# Substitutions in a nanobody designed against tubulin-specific chaperone A

The target is tubulin-specific chaperone A from Tuberaceae.

Target sequence: MDRIQTSAQLLAELTQYQQAYKALAKRIETKLGRHEEDARGVRYTAEQIAYRAEMLKHVLEPMYGELHGLGAKVEKMEREFRDLEAAEALLSLRGGSQ

Starting nanobody, numbered sequentially along the chain: DVQLVESGGGLVQPGGSLRLSCAASGRYFGYYSMGWFRQAPGKAREFVVAISPNGRTKDAVSLEGRFTISRDNAKNTVYLQINSLRPEDTAVYYCASRLYYLIPLNYSEGIWQYWGQGTLVTVSS

Folding the sequences together gives this model.
């Protein structure tokens, strides 16, 4: 993508990634909540407990991997936004615009 | 679904100490990393410290280790111990939480999911 981007354009894109991060986090929370609710009032053997934990881990691991990737993207874009915002402010002071 | 309530703020003298508390409501406290941020008047909110569910911590290097985070998972509570208080520590302190993953804690406030309302700490003689 081209290097010609305003801080406002970058902020809009950053906001979309932040929302995607939070949506995925909510999906993970929902799966954690279902796992806990499905166990409520149930007596499991030690083998059943281990199996349930392994299945939950299998489901969550790729979701957490995706969450980590989104978090890294957001962090990078936040740094880029701060840098661009500062550069734009400096240029505005030099330009003397109203 | 997590609600966070900070307490323990107030007026303290330079060189003093203060302990802030953050009570978390809701289920599954052990799934969350917890952190403290602060915002001085007219400034951007900044990261202070964070702690993972397994007790690993990360603090802002500029704070010179004066801020210590701890958690009590049985009480769903996070603490911030502030030592050697300085006037520049005057700020509203916010508790925040995010889902834990086995990755390094980071400073990005845009991915912290839940925030308290804040508690004011004023450092003056």
């Amino acid at each position: 993508m081209d290097r010609i981007q305003t801080s406002a354009q970058l902020l809009a894109e950053l906001t979309q990634y932040q929302q995607a991060y939070k949506a995925l986090a909510k999906r993970i929370e929902t799966k954690l909540g279902r796992h806990e609710e499905d166990a409520r009032g149930v007596r499991y053997t030690a083998e059943q407990i281990a199996y349930r934990a392994e299945m939950l881990k299998h489901v969550l691991e790729p979701m957490y991997g995706e969450l980590h990737g989104l978090g890294a993207k957001v962090e990078k874009m936040e740094r880029e936004f701060r840098d661009l915002e500062a550069a734009e402010a400096l240029l505005s002071l030099r330009g003397g615009s109203q | 679904d997590v609600q966070l309530v900070e307490s323990g703020g107030g007026l303290v003298q330079p060189g003093g100490s203060l302990r802030l508390s953050c009570a978390a409501s809701g289920r599954y406290f052990g799934y969350y990393s917890m952190g403290w941020f602060r915002q001085a008047p007219g400034k951007a909110r900044e990261f202070v410290v964070a702690i993972s569910p397994n007790g690993r911590t990360k603090d802002a290097v500029s704070l010179e280790g004066r801020f210590t985070i701890s958690r009590d998972n049985a009480k769903n509570t996070v603490y911030l111990q502030i030592n050697s208080l300085r006037p520049e520590d005057t700020a509203v302190y916010y508790c925040a939480s995010r889902l834990y993953y086995l990755i390094p804690l980071n400073y990005s406030e845009g991915i912290w999911q839940y925030w308290g309302q804040g508690t004011l700490v004023t450092v003056s003689s």

Nothing here has been measured: all structures and outcomes are computed predictions.

## 1. Y100N+Y101L+S108Q

This CDR3 variant is a far poorer predicted binder than the starting design, which remains the incumbent. Originally, binder Y101 rests against target Y64, Y100 grazes the same ring, and S108 hydrogen-bonds to target E78 beside E75. The variant cannot be placed reliably, so its contacts are unknown. Losing aromatic surface or crowding the serine's site could each contribute.

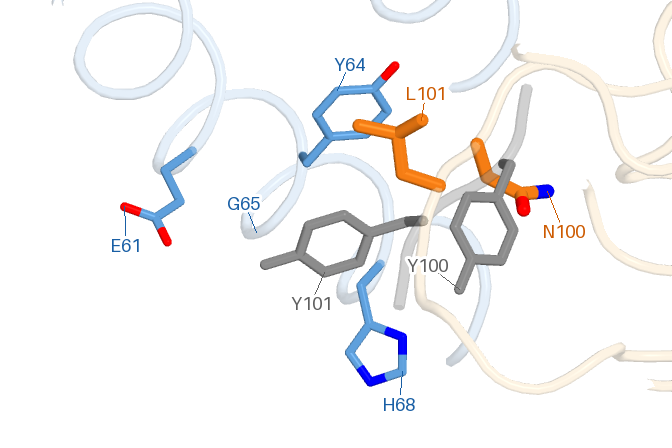
Y101L and Y100N, laid onto the earlier pose near target E61, Y64 and H68, with old side chains gray, new ones orange and target residues blue. These views use one predicted model apiece and draw its polar contacts as dashes; the discussion ignores those that don't recur across predictions.

## 2. Y32K+G110Y

The pair is predicted to weaken binding and is dropped. In the incumbent, Y32 of CDR1 hydrogen-bonds to target E29, and G110 of CDR3 bonds to target E78 through its backbone. Lysine could in principle pair with E29, but complementary charge does not guarantee suitable geometry. With the variant's pose uncertain, neither substitution can be singled out.

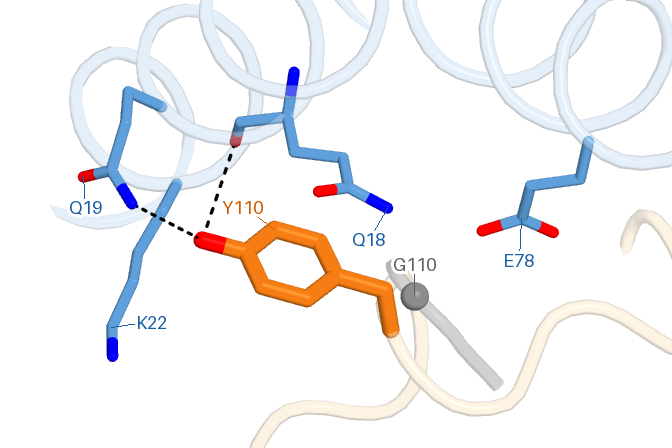
G110Y with target Q18, K22 and E78.

## 3. G110R+I111L

These substitutions are predicted to be beneficial, and the variant becomes the incumbent. Where glycine offered only a backbone bond, binder R110 forms a salt bridge with target E78, hydrogen-bonds to Q18 and lies along L14 and V74. Arginine suits such a mixed surface because it carries a charged tip on a long aliphatic stalk.

Binder L111 keeps isoleucine's contacts with target Y21, G71 and V74 and adds E75. The gains apparently outweigh the loss of packing between binder S108 and target E75, and between binder Q113 and target A25.

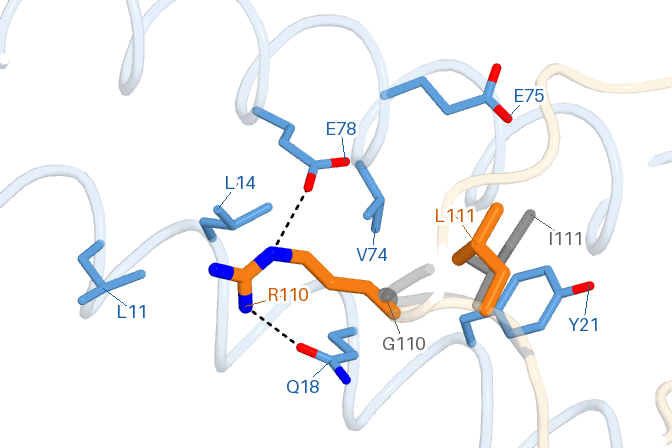
G110R and I111L with target L14, Q18, Y21, V74, E75 and E78.

## 4. Y28S+R98V+N106R

This variant is superior by the score and takes over as incumbent. Binder N106 simply leaned on target E75. R106 forms a salt bridge with it, lies against G71 and hydrogen-bonds to both the side chain and backbone of H68. New backbone bonds also link binder Y107 to target E75 and binder R110 to target K22.

The other substitutions give up contacts: S28 hardly reaches target E36, where tyrosine packed, and V98 lacks arginine's hydrogen bond to target Y21. R106 is therefore the likeliest source of the gain, though it is not tested alone.

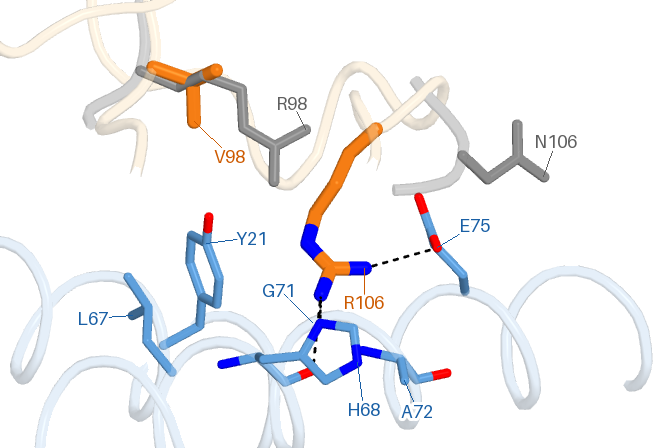
N106R and R98V with target Y21, H68, G71 and E75.

## 5. S28H+R106N+R110W

A large loss of binding is predicted, and the variant is discarded. It removes the arginines that pair with target E75 and E78, while histidine replaces a serine only marginally in contact with target E36. No dependable pose emerges, but stripping positive charge from this acidic patch is a plausible cause.

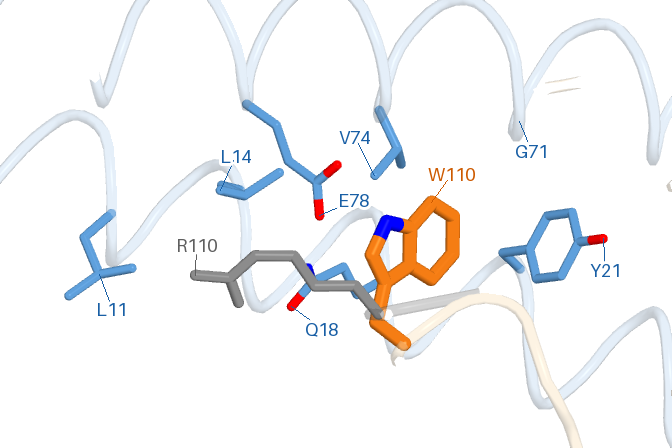
R110W with target L14, Q18, Y21, V74 and E78.

## 6. Y100S+Q113Y

The pair is far inferior by the score, so the incumbent stays. Binder S100, like the tyrosine before it, only brushes target Y64. Y113 preserves glutamine's hydrogen bond to target E29 and adds packing against K22 and A25.

Elsewhere, binder V98 settles against target Y21, and binder L102 against target E61 and Y64. However, binder Y31 loses its bond and packing with target E36, and R110 loses its backbone bond to target K22. The bulkier Y113 may shift the fit at CDR1's expense, although these contacts do not clearly explain so large a drop.

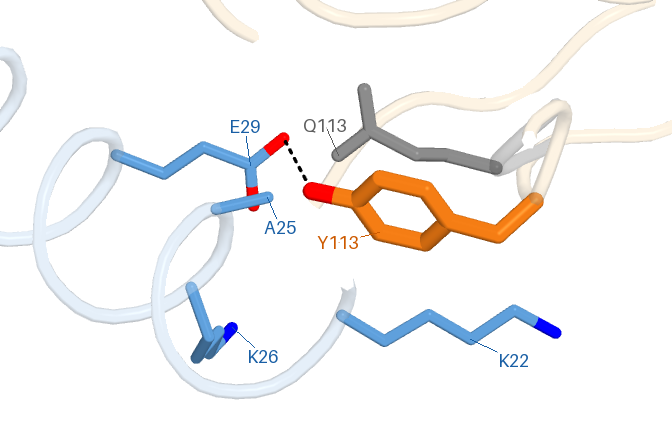
Q113Y with target K22, A25, K26 and E29.

## 7. R110N+Q113D

This combination is expected to hurt badly and is set aside. Its position on the target is unresolved, but chemistry suggests why it fares poorly. Asparagine is too short to copy R110's reach and cannot form the salt bridge with target E78. Aspartate at binder position 113 puts a negative charge where glutamine bonded to the acidic target E29.

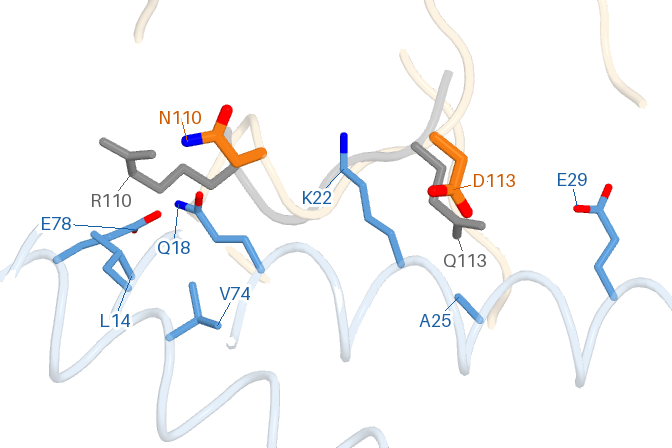
R110N and Q113D with target L14, Q18, E29 and E78.

## 8. R110W+L111W

The double tryptophan variant is a much poorer predicted binder and is not kept. Binder W110 lies against target Q18, Y21, K22 and V74, but gives up the E78 salt bridge, the Q18 hydrogen bonds and the L14 contact. W111 reaches only the same residues as leucine.

Binder Y31 also loses its bond to target E36, L99 its contact with target A25, and R106 its bond to the backbone of target H68. Extra bulk seems to unsettle the wider interface without replacing the polar interactions.

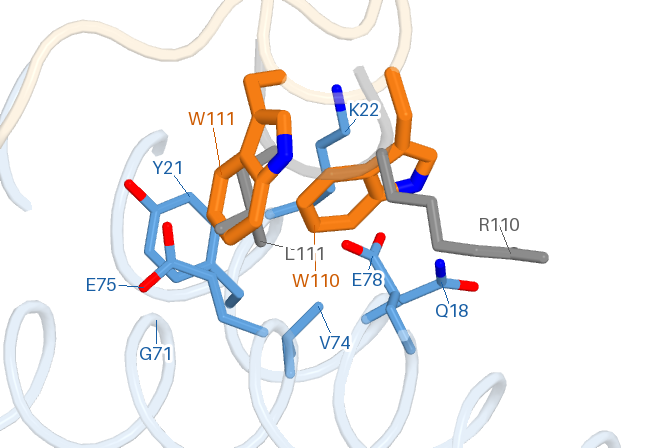
R110W and L111W with target Q18, Y21, K22, V74, E75 and E78.

## 9. Y107D+R110N+L111F

Together these are predicted to be strongly deleterious, and the incumbent stands. Binder Y107 bonds through its backbone to target E75, so aspartate here brings like charges close. N110 again forfeits the salt bridge to target E78, and F111 enlarges a side chain already fitted against target Y21 and V74. Without a trustworthy pose, these remain possible explanations.

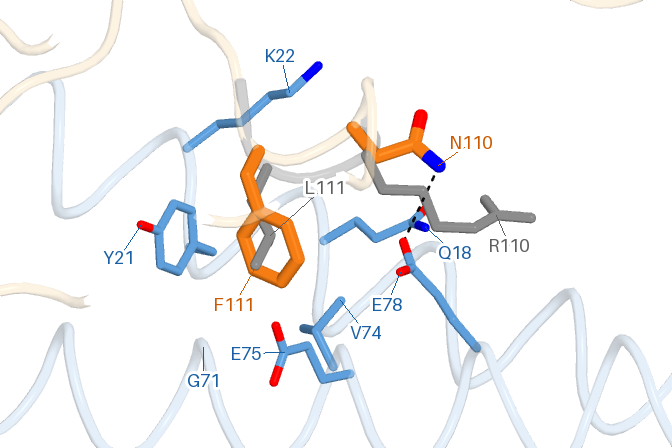
R110N and L111F with target Q18, Y21, V74, E75 and E78.

## 10. R106K+Y114F

Though conservative, these substitutions are predicted to weaken binding sharply and are rejected. Lysine keeps the charge of binder R106 but lacks the broad guanidinium group suited to bridging target H68 and E75. Phenylalanine removes the hydroxyl that lets binder Y114 hydrogen-bond to target E29. The variant has no reliable placement, and either change could be responsible.

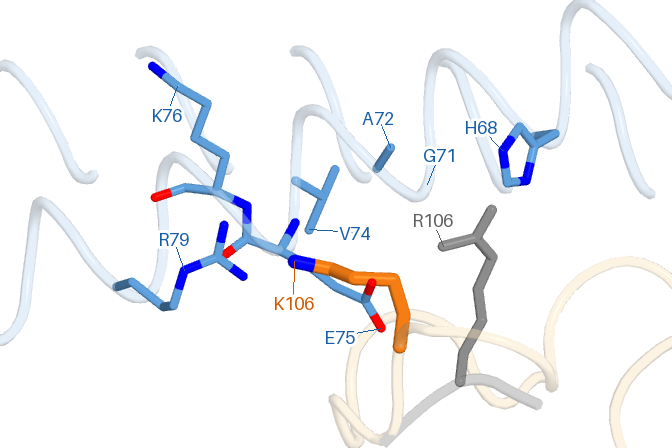
R106K, laid onto the earlier pose, with target H68, G71, A72 and E75.

## 11. Y107K+L111V+W112Y

The variant is predicted to be neutral, leaving the incumbent in place. Binder K107 and Y112 preserve their predecessors' backbone bonds to target E75 and K22, respectively, which may explain why different side chains are tolerated. The smaller V111 still meets target Y21 and V74 but no longer G71 or E75.

Binder R110 loses its backbone bond to target K22. In possible compensation, binder Y101 bonds to target E61, V98 contacts target Y21, and P104 contacts target H68.

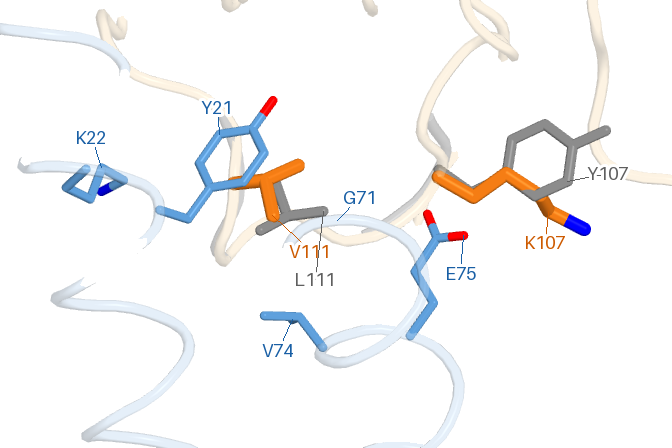
L111V and Y107K with target Y21, G71, V74 and E75.

## 12. R27L+Y32E

This CDR1 variant ranks far below the incumbent by the score and is dropped. Binder R27 lies against target E29 and bonds to its backbone, while Y32 bonds to the same glutamate. Leucine would relieve R27's repulsion with target K26 but cannot make its side-chain hydrogen bond, and E32 would face a like charge. These costs are inferred, since the new pose is uncertain.

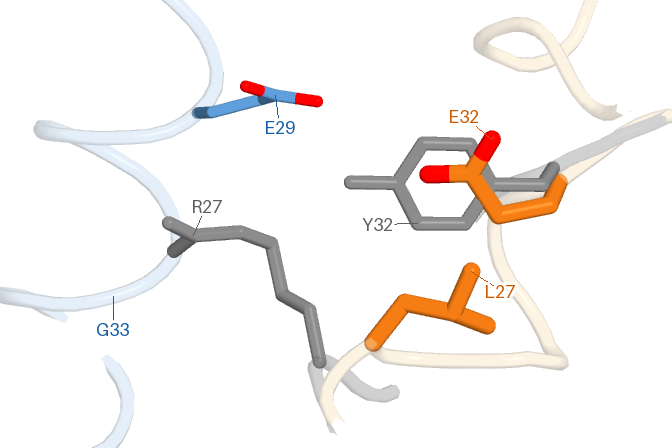
R27L and Y32E, laid onto the earlier pose, with target E29 and G33.

## 13. Y31E+Y32R+R106K

These substitutions are expected to hurt severely, and none is carried forward. In the incumbent, binder Y31 covers target L32 and E36 and hydrogen-bonds to the latter, so glutamate trades a well-suited ring for likely repulsion. The variant also replaces Y32, a partner of target E29, and R106, which links target H68 and E75. It cannot be positioned with confidence, and the effects cannot be separated.

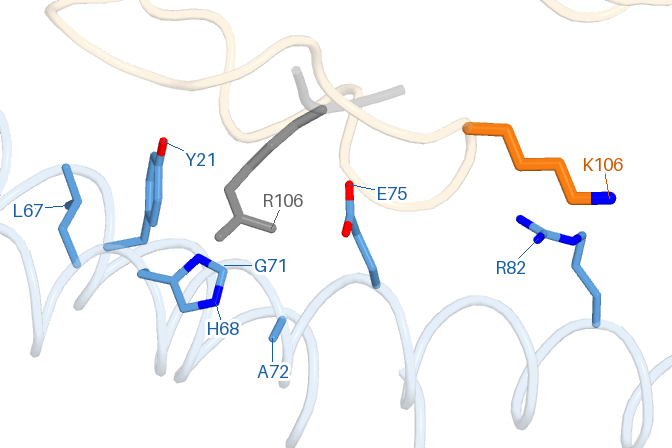
R106K, laid onto the earlier pose, with target H68, G71, A72 and E75.

## 14. Y101Q+L111H+Q113V

Predicted binding falls steeply, so the incumbent is retained. Polar side chains replace binder Y101, which rests on target Y64, and L111, which sits against target Y21 and V74. Conversely, valine cannot supply Q113's hydrogen bond to target E29. Each looks chemically mismatched, though there is no dependable pose to confirm it.

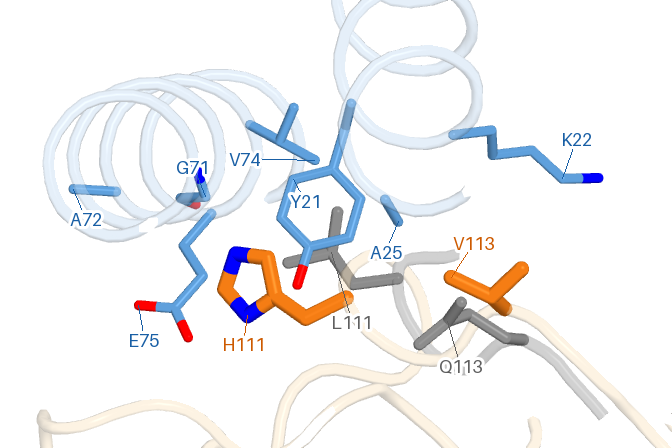
L111H and Q113V with target Y21, A25, G71 and V74.

## 15. Y101R+I103G+Q113D

The variant is predicted to be highly deleterious and is discarded. It removes the ring of binder Y101 from target Y64 and the side chain of I103 from target H68, and it puts aspartate near target E29. Its placement is unclear, but lost packing, a floppier loop and repulsion could all play a part.

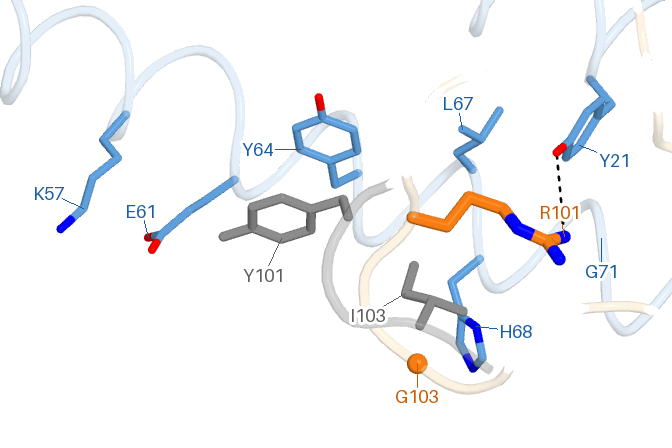
Y101R and I103G with target E61, Y64, L67 and H68.

## 16. S28L+L99V+Y100S

This set is predicted to strengthen binding and becomes the incumbent. Where serine scarcely reached target E36, binder L28 nestles against L32, G33 and E36. V99 keeps leucine's contacts with target A25, I28 and E29, and S100 remains peripheral to target Y64.

Binder I103 gains contacts with target Y64 and L67. Meanwhile, R27 leaves target E29 and approaches the like-charged R40, and R110 loses its backbone bond to target K22. The added hydrophobic packing plausibly drives the gain, though no substitution is isolated. Y100S also appears in variant 6, so its companions evidently matter.

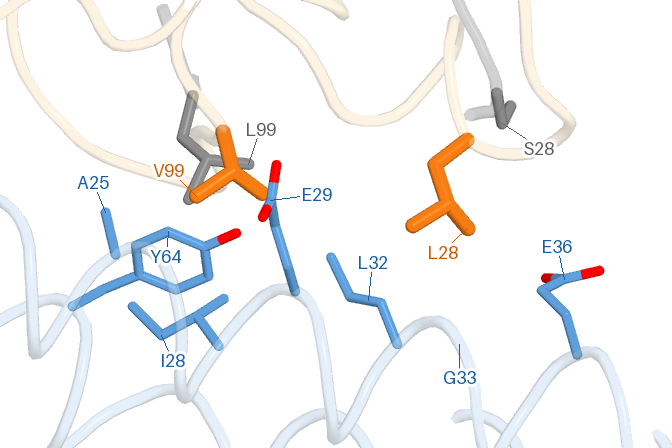
L99V and S28L with target A25, I28, E29, L32, G33 and E36.

## What the predictions favor

Variant 16 is the best design overall, carrying Y28L+R98V+L99V+Y100S+N106R+G110R+I111L relative to the start. It is a far better predicted binder than the starting nanobody, although its modelled interface is only moderately certain.

Final sequence: DVQLVESGGGLVQPGGSLRLSCAASGRLFGYYSMGWFRQAPGKAREFVVAISPNGRTKDAVSLEGRFTISRDNAKNTVYLQINSLRPEDTAVYYCASVVSYLIPLRYSERLWQYWGQGTLVTVSS

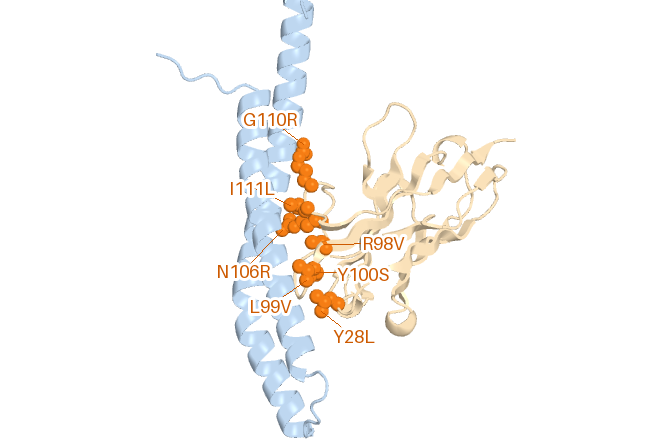
The final complex, with the target pale blue, the binder pale orange and side chains that differ from the start as orange spheres.

Against the target's acidic E75 and E78, the predictions favor arginines at binder positions 106 and 110, which also reach target H68 and Q18. Every variant replacing either arginine fares much worse, though always alongside other substitutions.

For packing, they favor moderate aliphatic side chains: binder L111 against target Y21 and V74, V99 against target A25 and I28, and L28 against target L32 and G33. Binder Y101 and I103 cover the patch around target Y64 and L67.

Target E29 is best served by the neutral hydrogen-bond donors Y32, Q113 and Y114, and target E36 by binder Y31. Binder positions 107 and 112, which bond through their backbones, appear to allow some variation.

The predictions argue against acidic residues near the target's glutamates, large aromatics at binder positions 110, 111 and 113, and seemingly conservative swaps that remove a hydrogen-bonding group.